The target is the ATP synthase epsilon chain from Pseudomonadota: MAMTIHVDIVSAEESIYSGLVEAVIASAQEGEVGIYPRHAPLLTRLKAGEVRLLKDGKEEQFYISGGILEVQPHIVTILADTALRADDVNEAAALEAKVSAEKALSDKSAKLDFAEAQVQLAEAMAQLRAIERARKTRKH

The starting design is a helical minibinder of 89 residues: MRELIRLLIQVVFLKLKVRREAREAGIESDEYEDIQRKLRRLIRFLSRQIDDGSDDDSDDDAQEAAYRELKDLEARLRRLQRAVERARQ

This is the structural model for those sequences.
């Protein structure tokens, strides 16, 4: 029997996921972290990126815009600023944001927006990667 | 800082619980809405304290006041839950 740990993914507005999983994989400030049952307590910030939940050989993917990861012996809590299932990410909006950010980075006349454009591009690429991963999972 | 984050998580979970119960009850929305409004304010307050990161000197009074308000709102919710249950009988 596989060991499990309870995970909650919530924002201030809704609960996005609640259930038992075998692993949680998330993008912490220091790098990717994998949480398995009996993991030591941990409290850290999450950067924009994907959260993956592994259960019964299947994987569910979520996009998180940022937040907090808290690990306790029997429960993992992800408090997200915003969170979506990967299937719910709007691909057209993400592609448009990518194109807009790339144009701003190549057009140096928009002088106050360079750092903002880099952040926007990173977020758009993270959303697009979540969509692509979900499509691969669905083909099986 | 850990204590503030854990308090924020507790407040968020209470707000989510209140929202669900208000939706399921379908009545007495004024009291549920008042509790939710106060929880939103508390979330904003705690988020600012955590983002500030400068509470070294402490004034633990603000943190203690937030904890007391959370407990008061929990008690209000319990009273409301009991009132709703009695009305169904």
């Amino acid at each position: 029997m596989a060991m499990t740990i309870h995970v909650d993914i919530v924002s201030a507005e809704e609960s996005i996921y609640s259930g038992l999983v075998e692993a949680v994989i998330a993008s912490a400030q220091e790098g990717e972290v994998g949480i398995y049952p009996r993991h030591a307590p941990l409290l850290t910030r999450l950067k924009a990126g994907e959260v993956r939940l592994l259960k019964d050989g299947k994987e569910e993917q979520f996009y998180i815009s940022g937040g907090i990861l808290e690990v306790q012996p029997h429960i993992v809590t992800i408090l997200a600023d915003t969170a979506l299932r990967a299937d719910d990410v709007n691909e057209a909006a993400a592609l448009e944001a990518k194109v807009s950010a790339e144009k701003a980075l190549s057009d140096k006349s928009a002088k106050l927006d360079f750092a903002e454009a880099q952040v926007q591009l990173a977020e758009a690429m993270a959303q697009l990667r979540a969509i692509e991963r979900a499509r691969k999972t669905r083909k099986h | 800082m850990r204590e503030l984050i854990r308090l924020l998580i507790q407040v968020v979970f209470l707000k989510l619980k209140v929202r669900r119960e208000a939706r399921e009850a379908g009545i007495e929305s004024d009291e549920y809405e008042d509790i939710q409004r106060k929880l939103r304010r508390l979330i904003r307050f705690l988020s600012r304290q955590i983002d500030d990161g400068s509470d070294d000197d402490s004034d633990d009074d603000a943190q203690e006041a937030a904890y007391r308000e959370l407990k008061d709102l929990e008690a209000r919710l319990r009273r409301l839950q009991r009132a709703v249950e009695r009305a169904r009988q």

The site is mostly strand. On the target, the hydrophobic V10, L43, I68 and L79 lie among the acidic D8, E13 and E70 and the basic R45, with A12 and E13 in a loop. The binder's first helix makes most of the starting contacts. All structures and effects on binding here are a prediction model's estimates, presumably sensible but never measured.

Each trial makes replacements in the parent sequence, the best binder so far, and is judged against it. Residues belong to the binder unless assigned to the target.

## Trial 1

R2->A and I5->V shorten the start of helix 1, where R2 touches target L43 and I5 touches target L43 and I68. The pair is predicted to be beneficial. A2 only grazes target L43, while V5 keeps that contact but leaves target I68. Reduced contact does not explain the gain, though bulk seems unnecessary here. Both replacements are carried forward.

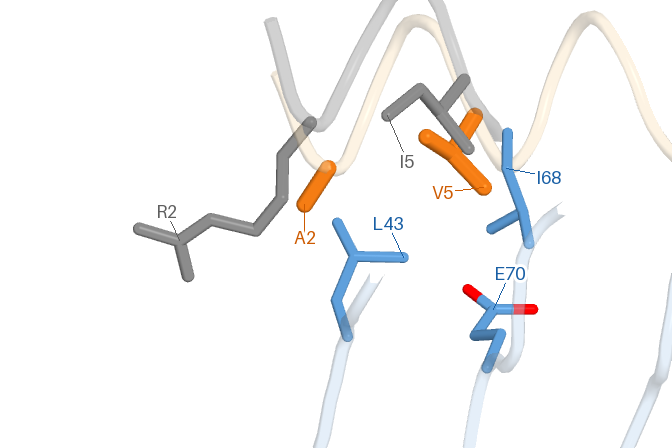
R2->A and I5->V near target L43, I68 and E70, with old side chains gray, new ones orange and target residues blue. Here and below, any dashes link polar atoms that lie close in one sampled model; the text goes by what most predictions agree on, which may be fewer bonds.

## Trial 2

I9->V and V12->I alter the middle of helix 1. I9 rests against target E70 and T77, and V12 against target L79. The predicted effect is strongly deleterious, and no reliable complex emerges. Each replacement shifts size by just one carbon, suggesting a close fit at one or both positions. The parent sequence stays.

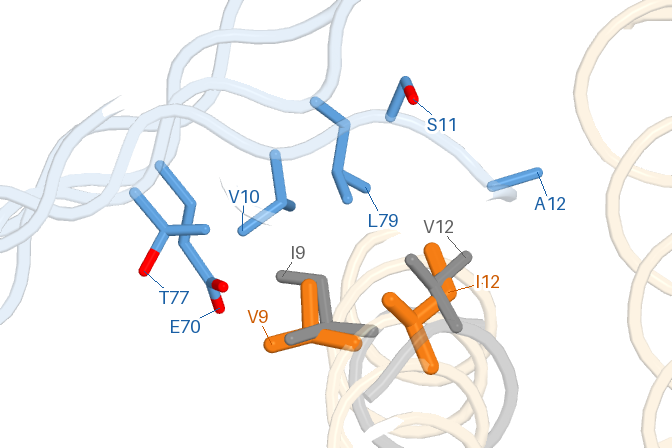
I9->V and V12->I near target V10, A12, E70, T77 and L79.

## Trial 3

V5->Y and V12->L enlarge the residues touching target L43 and L79, respectively. This is predicted to be highly deleterious, and the binder cannot be placed with confidence. Crowding is plausible at either position. Neither replacement is kept.

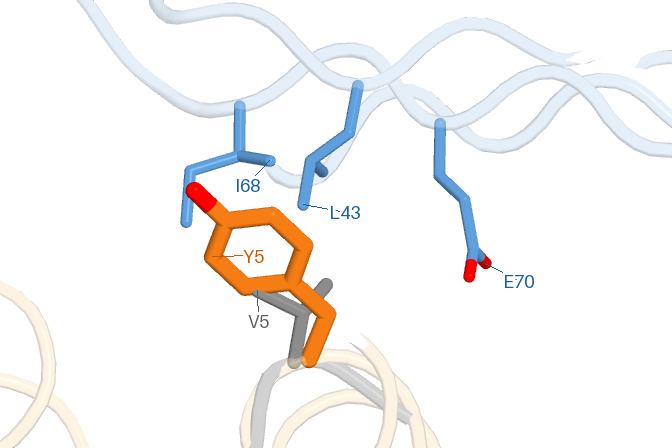
V5->Y, laid onto the parent's pose, near target L43, I68 and E70.

## Trial 4

R6->H replaces an arginine that forms a salt bridge with target E70. The change is predicted to be neutral. The shorter, mostly uncharged H6 hardly reaches the glutamate, so the bridge probably contributes little. The parent sequence retains R6.

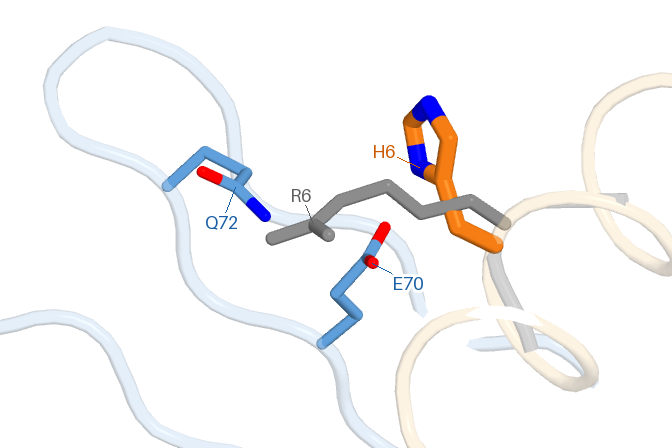
R6->H beside target E70 and Q72.

## Trial 5

K15->Q removes a charge from helix 1, where K15 hydrogen-bonds to the backbone of target A12 and pairs with target E13. The prediction is strongly beneficial. Q15 keeps the backbone bond without the salt bridge. On helix 2, Q36 now meets target A12 and E13, and I43 meets target L79. The neutral amide may let that helix settle closer to the target. Q15 joins the parent sequence.

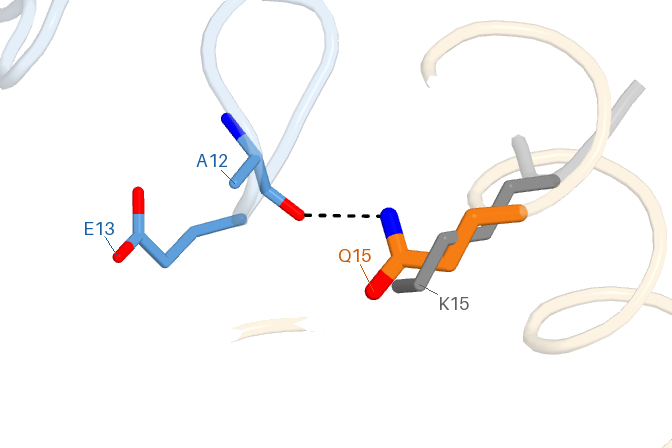
K15->Q beside target A12 and E13.

## Trial 6

Q36->R, D51->A and E64->R all make the binder more positive. Q36 lies against target A12 and E13, D51 touches target Q29 and forms a salt bridge with target R45, and E64, on helix 3, has no lasting contact. Together they are predicted to be beneficial.

R36 adds a salt bridge to target E13, A51 still touches target R45, and R64 stays off the interface. R40 switches from target E13 to D81, S47 bonds to the backbone of target G67, and I50 gains target R45. Better charge matching with the acidic loops is a likely reason, though no replacement can be credited alone. All three are carried forward.

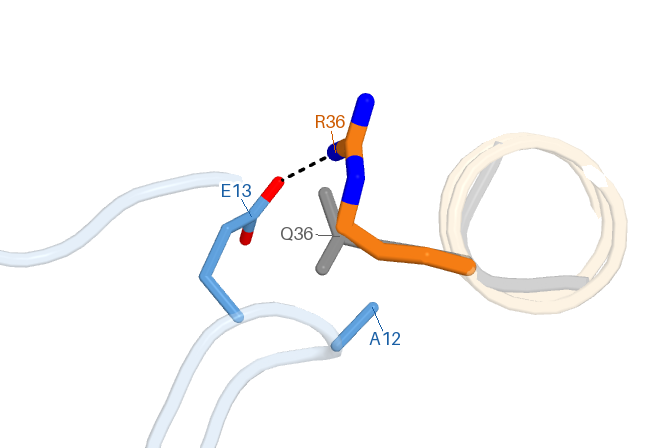
Q36->R beside target A12 and E13.

## Trial 7

I9->L changes the branching next to target E70 and T77, and F13->Q removes the ring lying on target D8 and V10. The combination is predicted to be deleterious and is dropped. L9 trades target E70 for L79, and Q13 only brushes target D8. Losing the aromatic cover over the strand may account for part of the cost.

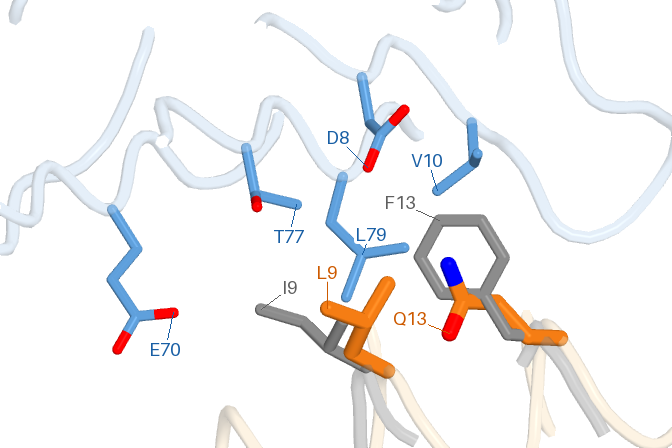
I9->L and F13->Q near target D8, V10, E70, T77 and L79.

## Trial 8

M1->I changes a terminal residue that scarcely meets target L43, while R36->M replaces the arginine touching target A12 and paired with target E13. A strongly deleterious effect is predicted. I1 remains marginal, and M36 keeps the packing but cannot form the salt bridge. Q15 and R19 lose their bonds to the target A12 backbone, and R40 releases target D81. R36 may help organize this polar network, and the parent sequence stands.

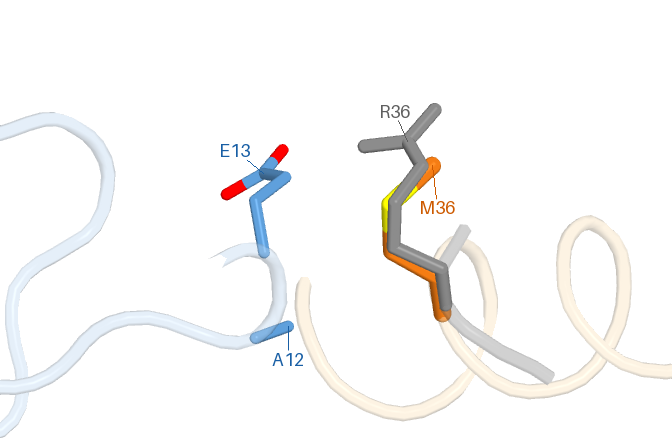
R36->M beside target A12 and E13.

## Trial 9

R36->Y, L39->Y and S47->M all lie on helix 2. R36 engages target A12 and E13, L39 grazes target A12, and S47 touches target I68 and bonds to the target G67 backbone. The set is predicted to be deleterious. Y36 hydrogen-bonds to target E13, Y39 leans on target A12, and M47 spreads over target R45 and G66 to I68. The added packing apparently cannot repay the lost salt bridge and backbone bond. None is kept.

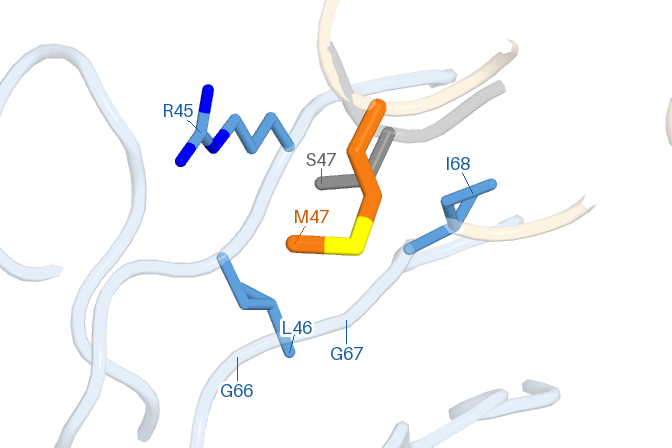
S47->M near target R45, G66, G67 and I68.

## Trial 10

R6->K, I9->N and L16->F span helix 1. R6 pairs with target E70, I9 touches target E70 and T77, and L16 covers target E14 and S15. The predicted result is deleterious, so the parent sequence remains. K6 loses contact, N9 shifts to target L79 as V12 leaves it, and F16 adds target V10. Since the R6 bridge seems dispensable, the polar N9 or bulky F16 is the likelier cause.

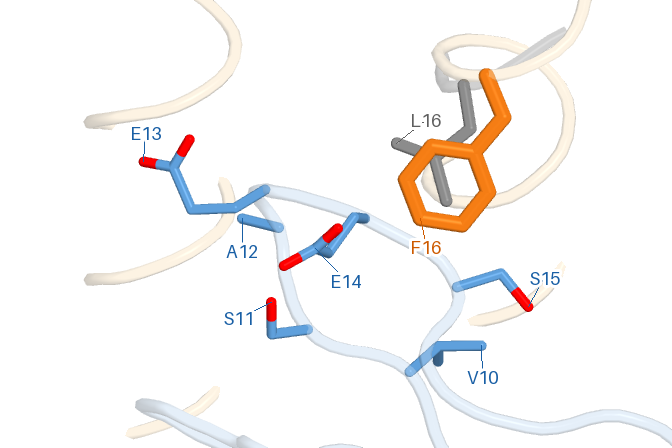
L16->F along target V10 to S15.

## Trial 11

L16->W alone puts a large ring in place of the leucine on target E14 and S15. It is predicted to be strongly deleterious and is set aside. W16 gains target V10 and a bond to the target S11 backbone, but R19 loses its bond to target A12. The ring may disturb the fit along the loop despite its extra contacts.

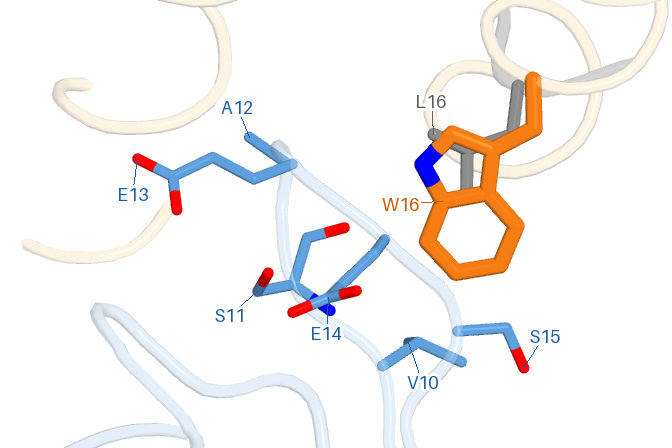
L16->W along target V10 to S15.

## Trial 12

I50->L swaps isomers at a helix 2 position touching target L43, T44, R45 and I68. The prediction is neutral. L50 keeps all but target R45, suggesting that hydrophobic bulk matters more here than exact branching. I50 stays.

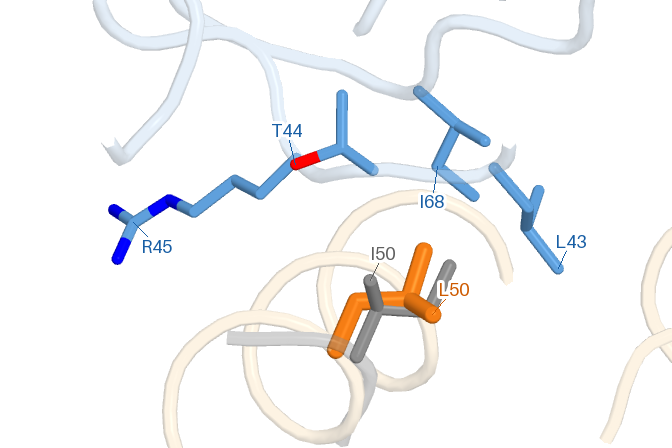
I50->L among target L43, T44, R45 and I68.

## Trial 13

I9->H and I50->D put polar groups where I9 meets target E70 and T77 and I50 meets the patch around target L43 and I68. The pair is predicted to be severely deleterious and is discarded. H9 moves from target E70 to L79, which V12 loses, and D50 makes no stable contact. A carboxylate probably suits the hydrophobic patch poorly, even with target R45 nearby.

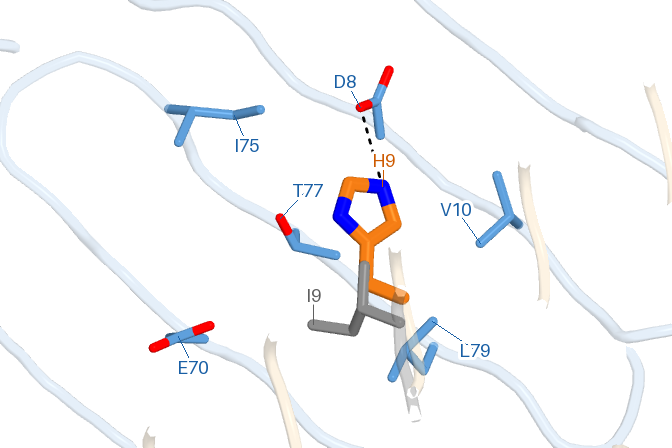
I9->H near target D8, V10, E70, T77 and L79.

## Trial 14

L16->I, I43->H and L46->S involve both interface helices. L16 touches target E14 and S15, I43 touches target L79, and L46 skims target I68. The predicted effect is strongly deleterious. I16 loses target S15, S46 remains peripheral, and H43 extends to target G67, I68 and D81. R40 and R44 lose contacts with target D81, and S47 loses its backbone bond. The histidine may displace these neighbors, while serine may weaken the helix. The parent sequence is unchanged.

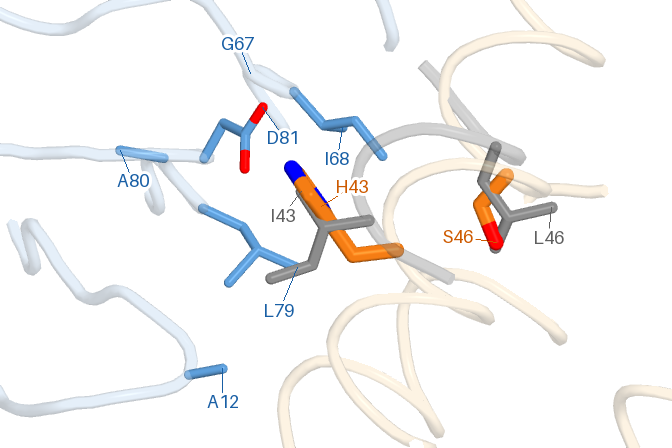
I43->H and L46->S near target G67, I68, L79 and D81.

## Trial 15

L16->N replaces the leucine on target E14 and S15, and R19->L replaces a hydrogen-bond donor to the target A12 backbone. This is predicted to be deleterious and is not retained. N16 bonds to the target S11 backbone and still touches target E14, but L19 loses contact. The new bond seemingly does not compensate for the leucine packing and arginine bond given up.

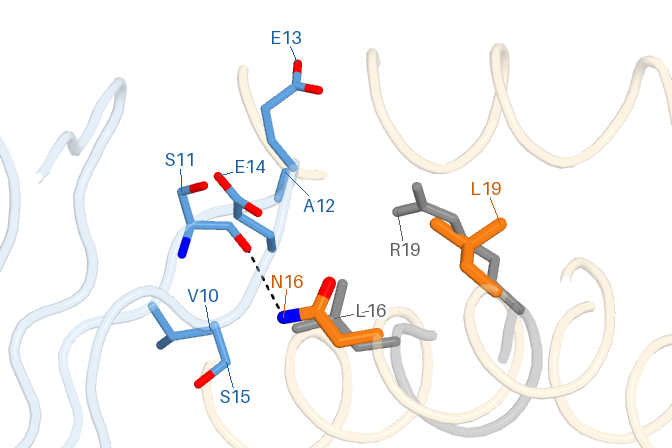
L16->N and R19->L along target V10 to S15.

## Trial 16

V12->Y, F13->L and A51->Q change the residues touching target L79, target D8 and V10, and target R45, respectively. A large deleterious effect is predicted. Y12 also reaches target S11 and A12, L13 only skims target V10, and Q51 touches target Q29 and hydrogen-bonds to target R45. S47 loses its backbone bond. Every enlargement of V12 fares badly, consistent with limited room, although none is tested alone. The parent sequence stays.

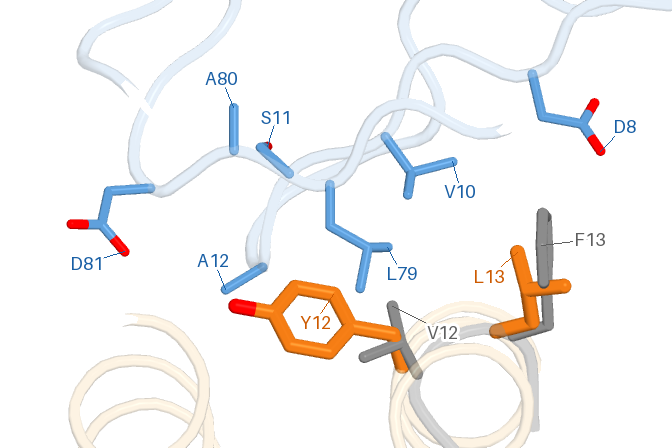
V12->Y and F13->L near target D8, V10, A12 and L79.

## Trial 17

F13->Y, I43->Y and I50->S each introduce a hydroxyl. F13 covers target D8 and V10, I43 meets target L79, and I50 spans target L43 to R45 and I68. The trio is predicted to be strongly deleterious and is dropped. Y13 bonds to target D8 but leaves target V10, Y43 bonds to the target D81 backbone, and S50 loses contact. S47 again loses its bond. Lost hydrophobic packing and crowding at position 43 probably outweigh the new hydrogen bonds.

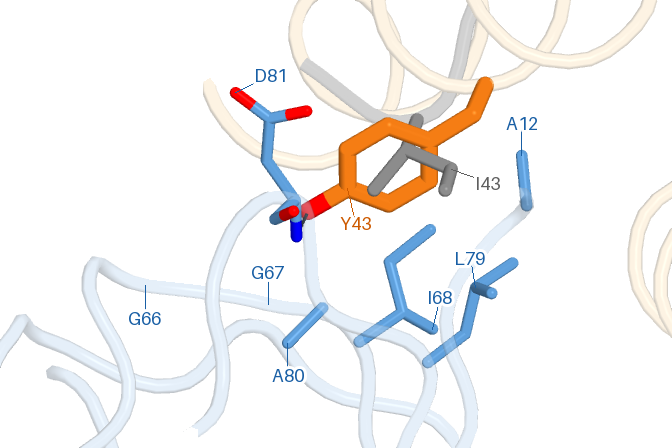
I43->Y near target G67, I68, L79, A80 and D81.

## What the target wants

The best design comes from trial 6 and carries R2->A, I5->V, K15->Q, Q36->R, D51->A and E64->R: MAELVRLLIQVVFLQLKVRREAREAGIESDEYEDIRRKLRRLIRFLSRQIADGSDDDSDDDAQRAAYRELKDLEARLRRLQRAVERARQ

Its modelled interface is confident, and it is predicted to be a large improvement on the start.

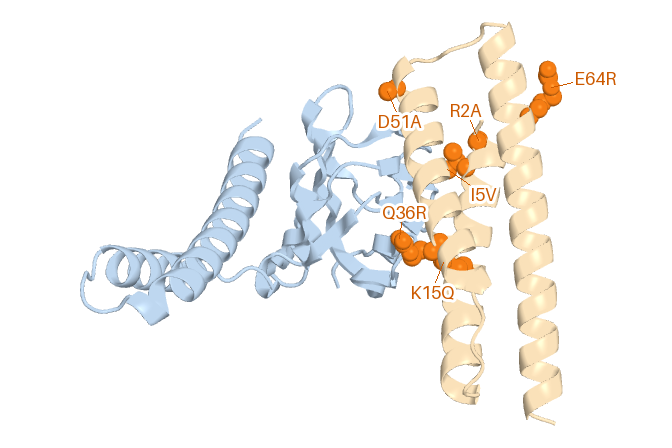
The final complex, with the target pale blue, the binder pale orange and side chains differing from the start as orange spheres.

The predictions favor closely fitted hydrophobic residues along the target's strands: L8, V12 and I43 on target L79, I9 on target E70 and T77, F13 on target D8 and V10, L16 on target E14 and S15, and isoleucine or leucine at 50 on target L43 and I68. Small residues suffice at 2, 5 and 51.

Around these, they favor Q15 and R19 bonding to the target A12 backbone, a small S47 bonding to the target G67 backbone, R36 pairing with target E13, and R40 and R44 pairing with target D81. The salt bridges from positions 6, 15 and 51 appear dispensable.

They disfavor tryptophan at 16 and, on evidence from combined replacements only, extra bulk at 12, rings at 43, polar residues at 9 or 50, and loss of F13 or R36. Extra contacts tend to bring no predicted benefit when existing backbone bonds or hydrophobic packing are sacrificed for them.